# Side-chain substitutions in a minibinder against a bacterial cupin

The surface covered by the binder was a patchwork of strands and loops on a bacterial cupin type-2 domain-containing protein, mixing acidic and basic side chains with exposed backbone and hydrophobic spots. The binder was a helical protein of 64 residues.

Target sequence: MTVITPARLIVEESPSHAAHEPNRTLWISEAGGLTQFGAFIEVLQPGSRSSLKHWHSAEDEMVYVLEGEITLIEGDAETILRPGDAATFQAGVPVGHCLENRSAKATRCLVVGNRAAVDTITYPDLDRVCHRDRSLPDDIWTNSVGEPAPSLY

Starting binder: MEQFKGMTKKQLLEVALMVPGGQANSEMLREKSASMSLEEFRAFVEAFPEEIKEYLEWMKRKQR

The predicted pose of the binder on its target:
């Protein structure tokens, strides 16, 4: 059966210290048993970023704003997105991106991305590249010139 | 933390900004980065490695 109500979403919370409200991912794809792409609602608290700045060689990504204002950081550019706006990140475009909540309230975005069998994830500001083959248990990490380097994670 | 070795101040700030703590925490991190030397800021970031590690592990799970 294909209906995912809010109660069936798989919720993961960021670590929370003191009175800070956690960020959340509300996984739709996992709740529905989808395997070919990820889809979740991201709840970001004031001051939080969605990810390290990155781009993918083989995976498209889309962000659609449901609630609140979110800042898109894309290379050196910054753009405010509002409910109803979308951002798309085509695979292979070598511009690092992430989201940051610079407002005073939580934001909610729908995030969707395909899951390629083989992909590289480049973190241009950190001199790191993640080489992913989903048939293998572990990612392989290098710097930007292909030398072995520690995982960011 | 081994992944922090050799990082510039800009790189350290980018990693530290992943730690949730609200808007005031992000402003504090940017202020510290701007006012501290590289050695001082590295020591500052390394003083809370458990928060950084926990948040990075959560981010890793989002990468599935």
């Amino acid at each position: 059966m294909t209906v995912i109500t809010p109660a069936r979403l798989i919720v993961e919370e960021s670590p929370s210290h003191a009175a800070h409200e956690p960020n959340r991912t509300l996984w739709i794809s996992e709740a529905g048993g989808l395997t070919q792409f990820g889809a979740f609602i991201e709840v970001l608290q004031p001051g939080s970023r969605s990810s390290l700045k990155h781009w993918h060689s083989a995976e498209d990504e889309m962000v659609y704003v449901l609630e609140g204002e979110i800042t898109l950081i894309e290379g050196d550019a910054e753009t405010i997105l509002r409910p109803g706006d979308a951002a798309t990140f085509q695979a292979g475009v070598p511009v690092g991106h992430c989201l940051e909540n610079r407002s005073a309230k939580a934001t909610r975005c729908l995030v969707v991305g395909n899951r390629a069998a083989v992909d590289t994830i480049t973190y241009p500001d950190l001199d790191r590249v993640c080489h992913r083959d989903r048939s293998l248990p572990d990612d392989i990490w290098t710097n930007s010139v292909g030398e072995p380097a520690p995982s960011l994670y | 933390m081994e992944q922090f070795k050799g990082m510039t101040k800009k790189q350290l700030l980018e990693v530290a900004l992943m730690v949730p703590g609200g808007q005031a925490n992000s402003e504090m991190l940017r202020e510290k980065s701007a006012s501290m030397s590289l050695e001082e800021f590295r020591a500052f970031v390394e003083a809370f490695p458990e928060e950084i590690k926990e948040y990075l592990e959560w981010m890793k799970r989002k990468q599935r």

At the start, the binder's first helix lay against target Arg49, Leu52 and Leu126, while its fourth helix and C-terminus reached from target Glu12 and Pro15 to Glu42 and Tyr153. All structures and binding outcomes here were computed, and none was measured. Each round substituted binder residues in the best design so far.

## Round 1: Q23K and N25G

In the second helix, Gln23 grazed target Gly47 and Arg102, and Asn25 had no lasting contact. The predicted effect was favorable for binding, and both substitutions were kept. Lys23 rested against target Arg102 and Ser103 and hydrogen-bonded to the Arg102 backbone, while Gly25 made no steady contact. Lysine's reach may have helped, though it was never tried alone.

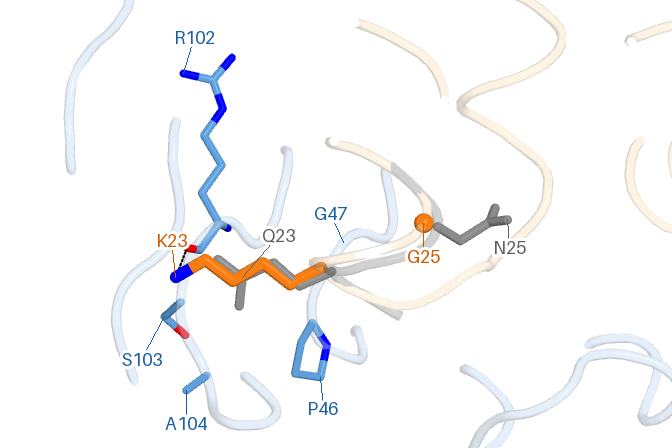
Q23K and N25G near target Gly47, Arg102 and Ser103, with old side chains gray, new ones orange and target residues blue. The close-ups each come from a single predicted structure, whose polar contacts are dashed; the text counts only contacts that most of the models share.

## Round 2: M7F and T8N

In the N-terminal loop, Met7 brushed target Leu126 and Leu152, and Thr8 had no stable partner. Relative to the best design so far, the pair greatly strengthened the predicted association and was carried forward. Phe7 settled against target Leu126, while Asn8 found no partner. Binder Gln3 gained a backbone hydrogen bond to target Arg128, and binder Glu14 met target Leu52, although Lys23 lost its hydrogen bond. A ring against leucine plausibly steadied the loop, but Asn8 may have contributed.

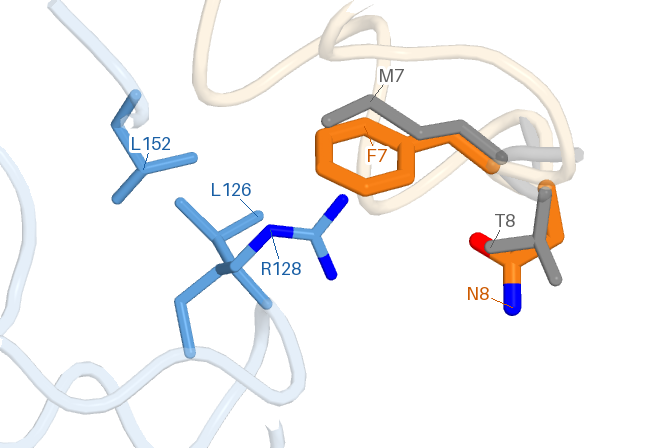
M7F and T8N near target Leu126, Arg128 and Leu152.

## Round 3: F4N and Y55R

Phe4, in the same loop, skimmed target Leu152; Tyr55, in the fourth helix, touched target Ser14 and Pro15 and hydrogen-bonded to Asn23. Introducing the pair was predicted to lower binding sharply, and it was dropped. Asn4 had no steady contact, and Arg55 retained only Ser14. Losing the hydrogen bond at position 55 may have mattered, as may disturbing the loop.

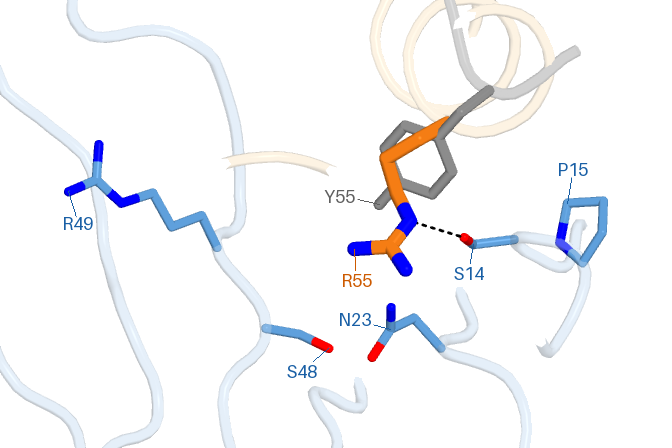
Y55R near target Ser14, Pro15 and Asn23.

## Round 4: Q11I and W58V

Gln11, in the first helix, touched target Leu126 and hydrogen-bonded to the Asp125 backbone. Trp58, in the fourth, covered target Glu13 through Pro15 and bonded to the Glu13 backbone. This variant bound far worse in the prediction and was discarded. Ile11 kept Leu126, and Val58 reached only Ser14. Neither side chain can form a hydrogen bond, and valine was probably too small to replace the indole.

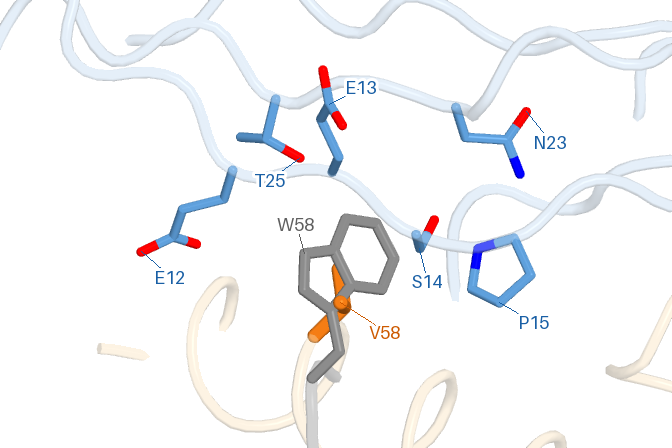
W58V near target Glu13, Ser14 and Pro15.

## Round 5: F4H and K62L

Phe4 lay lightly against target Leu152. Lys62, in the fourth helix, touched target Thr25 and Phe40, formed a salt bridge with Glu42 and hydrogen-bonded to the Ser50 backbone. In predicted binding, the pair was far inferior to the best design so far and was set aside. His4 gained a hydrogen bond to the target's Leu152 backbone, but Leu62 kept only Thr25. Removing the lysine's amino group seemed the likelier cost.

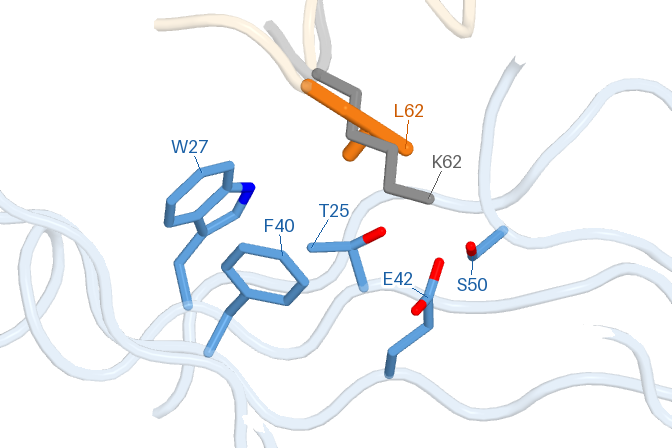
K62L near target Thr25, Phe40, Glu42 and Ser50.

## Round 6: Q11E and K62A

Here Gln11, bonded to the target's Asp125 backbone, was replaced along with Lys62, the partner of target Glu42 and Ser50. The variant was predicted to engage the target much less strongly and was not kept. Glu11 still touched Leu126 but lost its hydrogen bond, and Ala62 merely grazed target Thr25 and Trp27. Both lost polar interactions, and an acid near Asp125 may have added repulsion.

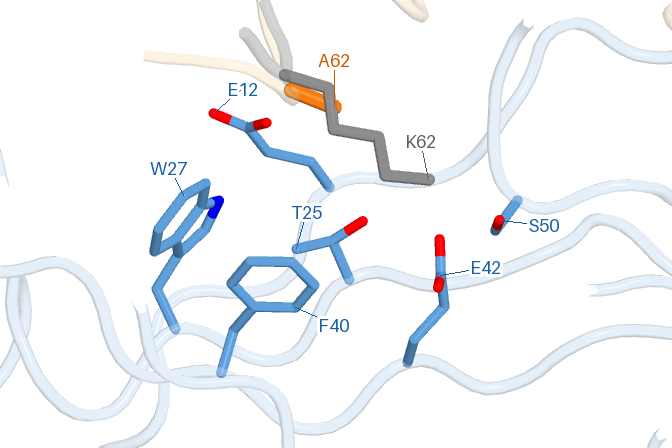
K62A near target Thr25, Trp27, Glu42 and Ser50.

## Round 7: K60F and Q63W

Late in the fourth helix, Lys60 leaned on target Tyr153, and Gln63 made a backbone hydrogen bond with target Arg132. The computed effect was highly unfavorable for binding, and the pair was dropped. The variant could not be placed on the target with confidence, so its contacts were unknown. Crowding by the large rings was only a guess.

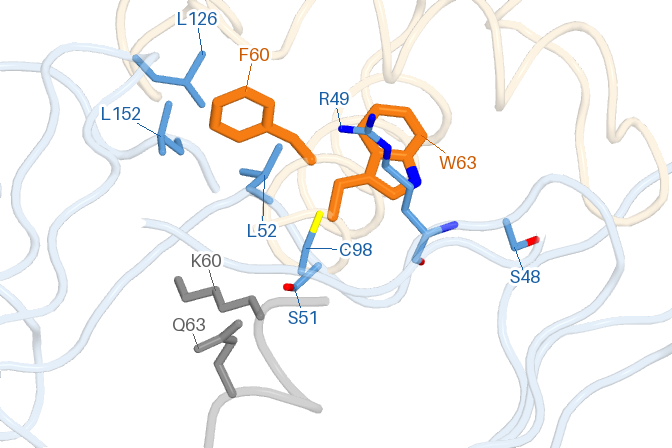
K60F and Q63W laid onto the earlier design's pose, near target Arg49, Ser51, Leu52 and Leu152.

## Round 8: W58K

Trp58, spread over target Glu13 through Pro15, was now replaced alone. Lysine weakened the predicted association, so tryptophan stayed. Lys58 lay along target Glu12, Glu13 and Ser14, but lost Pro15 and the backbone hydrogen bond and formed no salt bridge. As with valine, this suggested that a broad ring suited the site better.

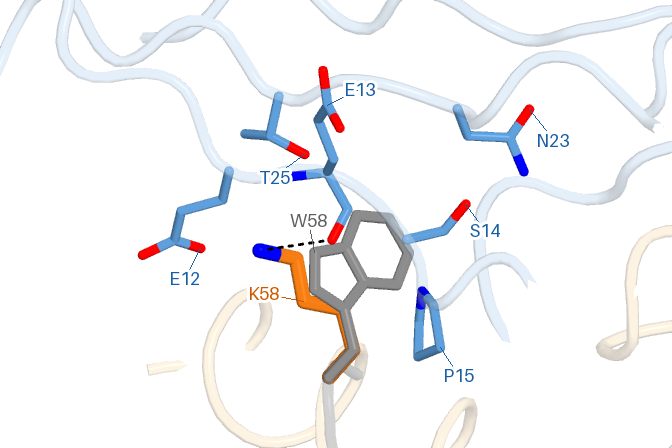
W58K near target Glu12, Glu13, Ser14 and Pro15.

## Round 9: F7L and E54W

Phe7 rested on target Leu126, and Glu54, in the fourth helix, on target Pro15. Introducing the pair was expected to lower binding substantially, and neither was retained. Both new side chains kept those partners, so their own contacts did not explain the drop. Binder Glu14 traded target Leu52 and Lys53 for a salt bridge with Arg49, hinting that the first helix had shifted.

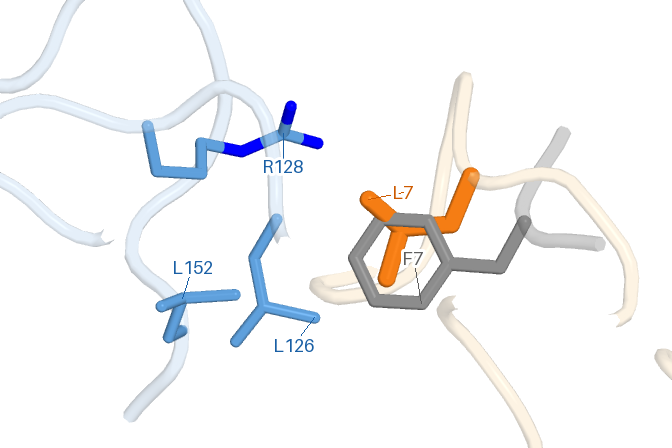
F7L near target Leu126, Arg128 and Leu152.

## Round 10: F7R

Phe7, against target Leu126, was next changed by itself. The modelled interface bound far worse, and phenylalanine remained. Arg7 touched Leu126 and hydrogen-bonded to its backbone, but brought positive charge close to target Arg128, whose bond to binder Gln3 disappeared. Repulsion and the missing ring probably outweighed the new hydrogen bond.

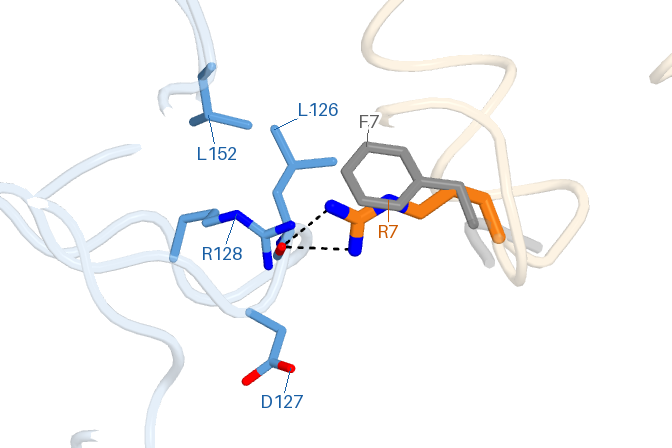
F7R near target Leu126 and Arg128.

## Round 11: L56V and Q63S

In the fourth helix, Leu56 touched target Tyr153, and Gln63 had its backbone bond with target Arg132. For predicted binding, the pair was much inferior to the best design so far and was discarded. Val56 and Ser63 preserved both contacts, leaving no clear local explanation. Elsewhere, binder Gln3, Glu14 and Lys62 lost target Arg128, Leu52 and Thr25, respectively.

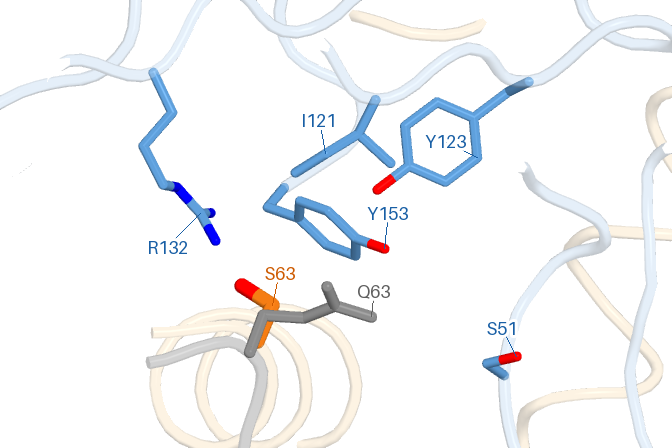
Q63S near target Tyr123, Arg132 and Tyr153.

## Round 12: Q11R and P20I

Gln11 contacted target Asp125 and Leu126, while Pro20, in the loop after the first helix, brushed target Asn23 and Ser48. The variant engaged the target far less strongly in the model and was dropped. Arg11 reproduced glutamine's contacts, Ile20 skimmed target His17, and binder Glu14 lost target Leu126. These small changes hardly explained the outcome; losing proline's rigidity was one possibility.

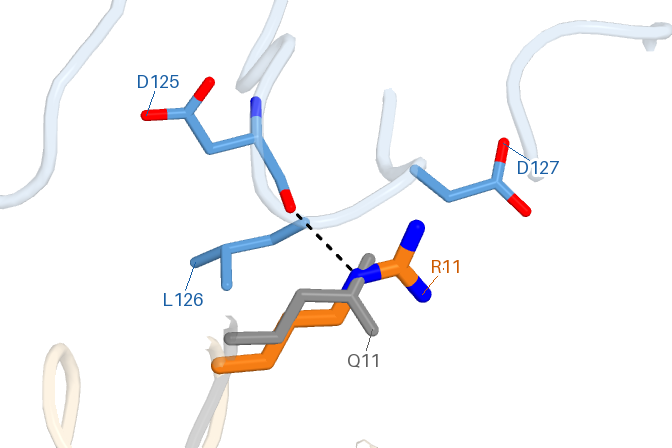
Q11R near target Asp125 and Leu126.

## Round 13: Q3F and G22P

Gln3 made its backbone bond with target Arg128, and Gly22, in the loop before the second helix, grazed target His20, Pro46 and Gly47. The predicted effect was strongly unfavorable, and neither substitution was kept. Phe3 lost the bond and only skimmed target Arg128 and Pro150 through Leu152; Pro22 made the same light contacts as glycine. The lost bond or a strained loop could have been responsible.

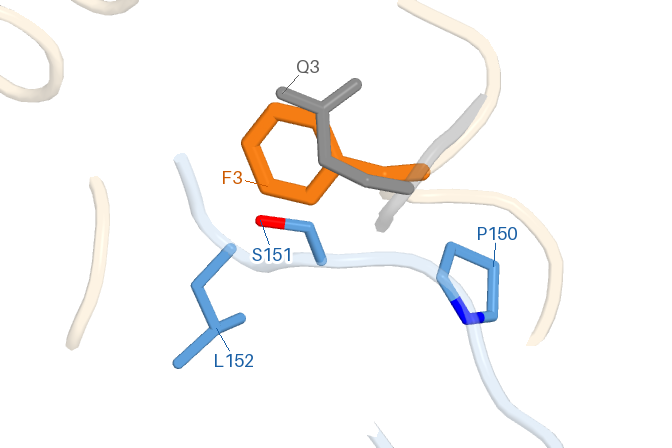
Q3F near target Pro150, Ser151 and Leu152.

## Round 14: E54T

Glu54 lay against target Pro15. Relative to the best design so far, threonine left the predicted association about the same and was not adopted. Thr54 also touched Pro15, suggesting that the negative charge was dispensable here.

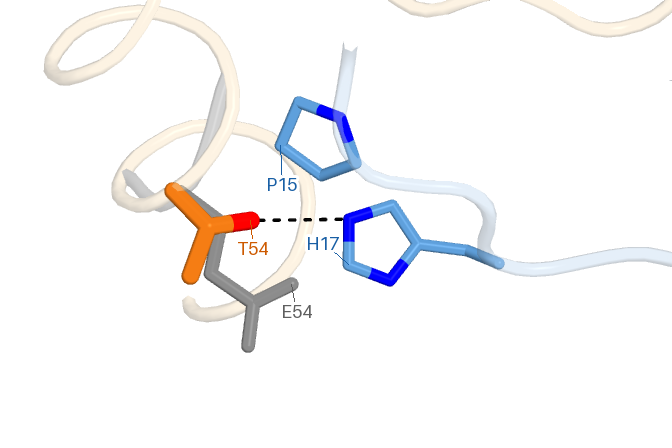
E54T near target Pro15 and His17.

## Round 15: R30D and K62Y

Arg30, in the second helix, formed a salt bridge with target Glu100 despite nearby Arg49 and Arg102; Lys62 bridged to target Glu42. Introducing the pair was predicted to lower binding greatly, and it was set aside. Asp30 had no steady contact. Tyr62 nestled among target Phe40, Glu42, Ser50, Ser51 and His54 and hydrogen-bonded to Glu61, but this apparently could not compensate for the lost salt bridges.

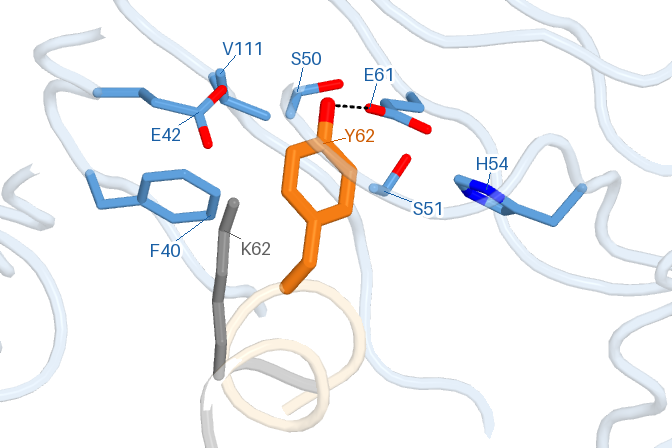
K62Y near target Phe40, Glu42, Ser50, His54 and Glu61.

## Round 16: Y55Q

Tyr55 touched target Ser14 and Pro15 and hydrogen-bonded to Asn23. With glutamine there, the interface was predicted to bind better, and the substitution was carried forward. Gln55 hydrogen-bonded to the target's Pro15 backbone, while binder Trp58, Met59 and Gln3 gained contacts with target Arg24, Ser50 and Leu152, respectively. A slimmer, neutral side chain may have let the helix settle while supplying a bond that arginine had not made.

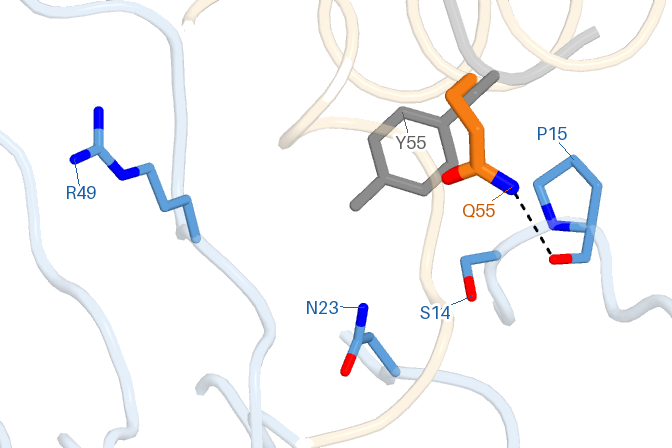
Y55Q near target Ser14, Pro15 and Asn23.

## Round 17: Q3I and E14L

Gln3 contacted target Arg128 and Leu152. Glu14, in the first helix, touched target Leu52, Lys53 and Leu126 and bonded to the Lys53 backbone, despite nearby Asp125. In predicted binding, the pair was far inferior and was dropped. Ile3 made only glancing contacts, and Leu14 touched Asp125 and Leu126 but lost Leu52 and Lys53. The missing hydrogen bonds probably outweighed any relief of charge repulsion.

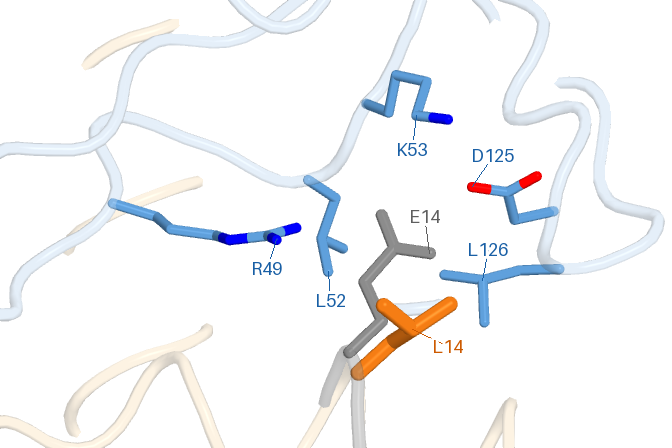
E14L near target Leu52, Lys53, Asp125 and Leu126.

## What the target wants from a binder

The best design overall came from round 16 and carried M7F, T8N, Q23K, N25G and Y55Q. It had a confidently modelled interface and was predicted to bind far better than the starting design.

Final binder: MEQFKGFNKKQLLEVALMVPGGKAGSEMLREKSASMSLEEFRAFVEAFPEEIKEQLEWMKRKQR

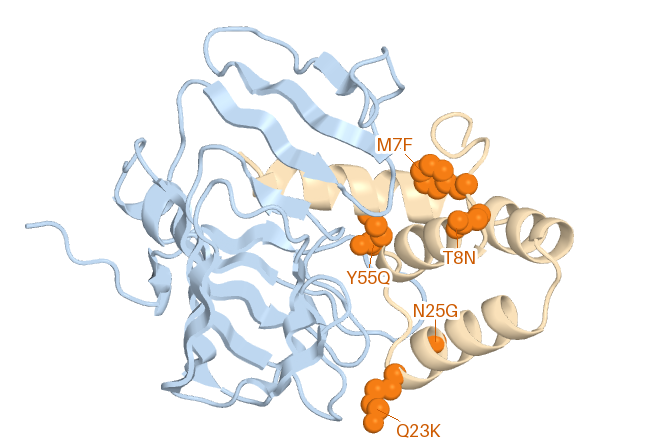
The final complex, with the target pale blue, the binder pale orange and side chains that differ from the start as orange spheres.

Single substitutions gave the clearest guidance. The predictions favored phenylalanine at binder position 7 against target Leu126, neutral glutamine at 55 for the target's Pro15 backbone, and tryptophan at 58 across target Glu13 through Pro15. Position 54 accepted either glutamate or threonine.

Paired substitutions suggested, less certainly, keeping lysine at 62 for target Glu42 and Ser50, lysine at 23 beside target Arg102, and arginine at 30 for target Glu100. They also favored Gln3, Gln11 and Glu14, which hydrogen-bonded to the target through backbone groups. Binder Met18, against target Arg49, Ser51 and Leu52, and Arg64, bridging target Glu12 and Glu30, also carried the interface but were never varied.

The predictions argued against a positive charge at position 7, smaller side chains at 58, large rings together at 60 and 63, and trading hydrogen bonds or salt bridges for hydrophobic bulk.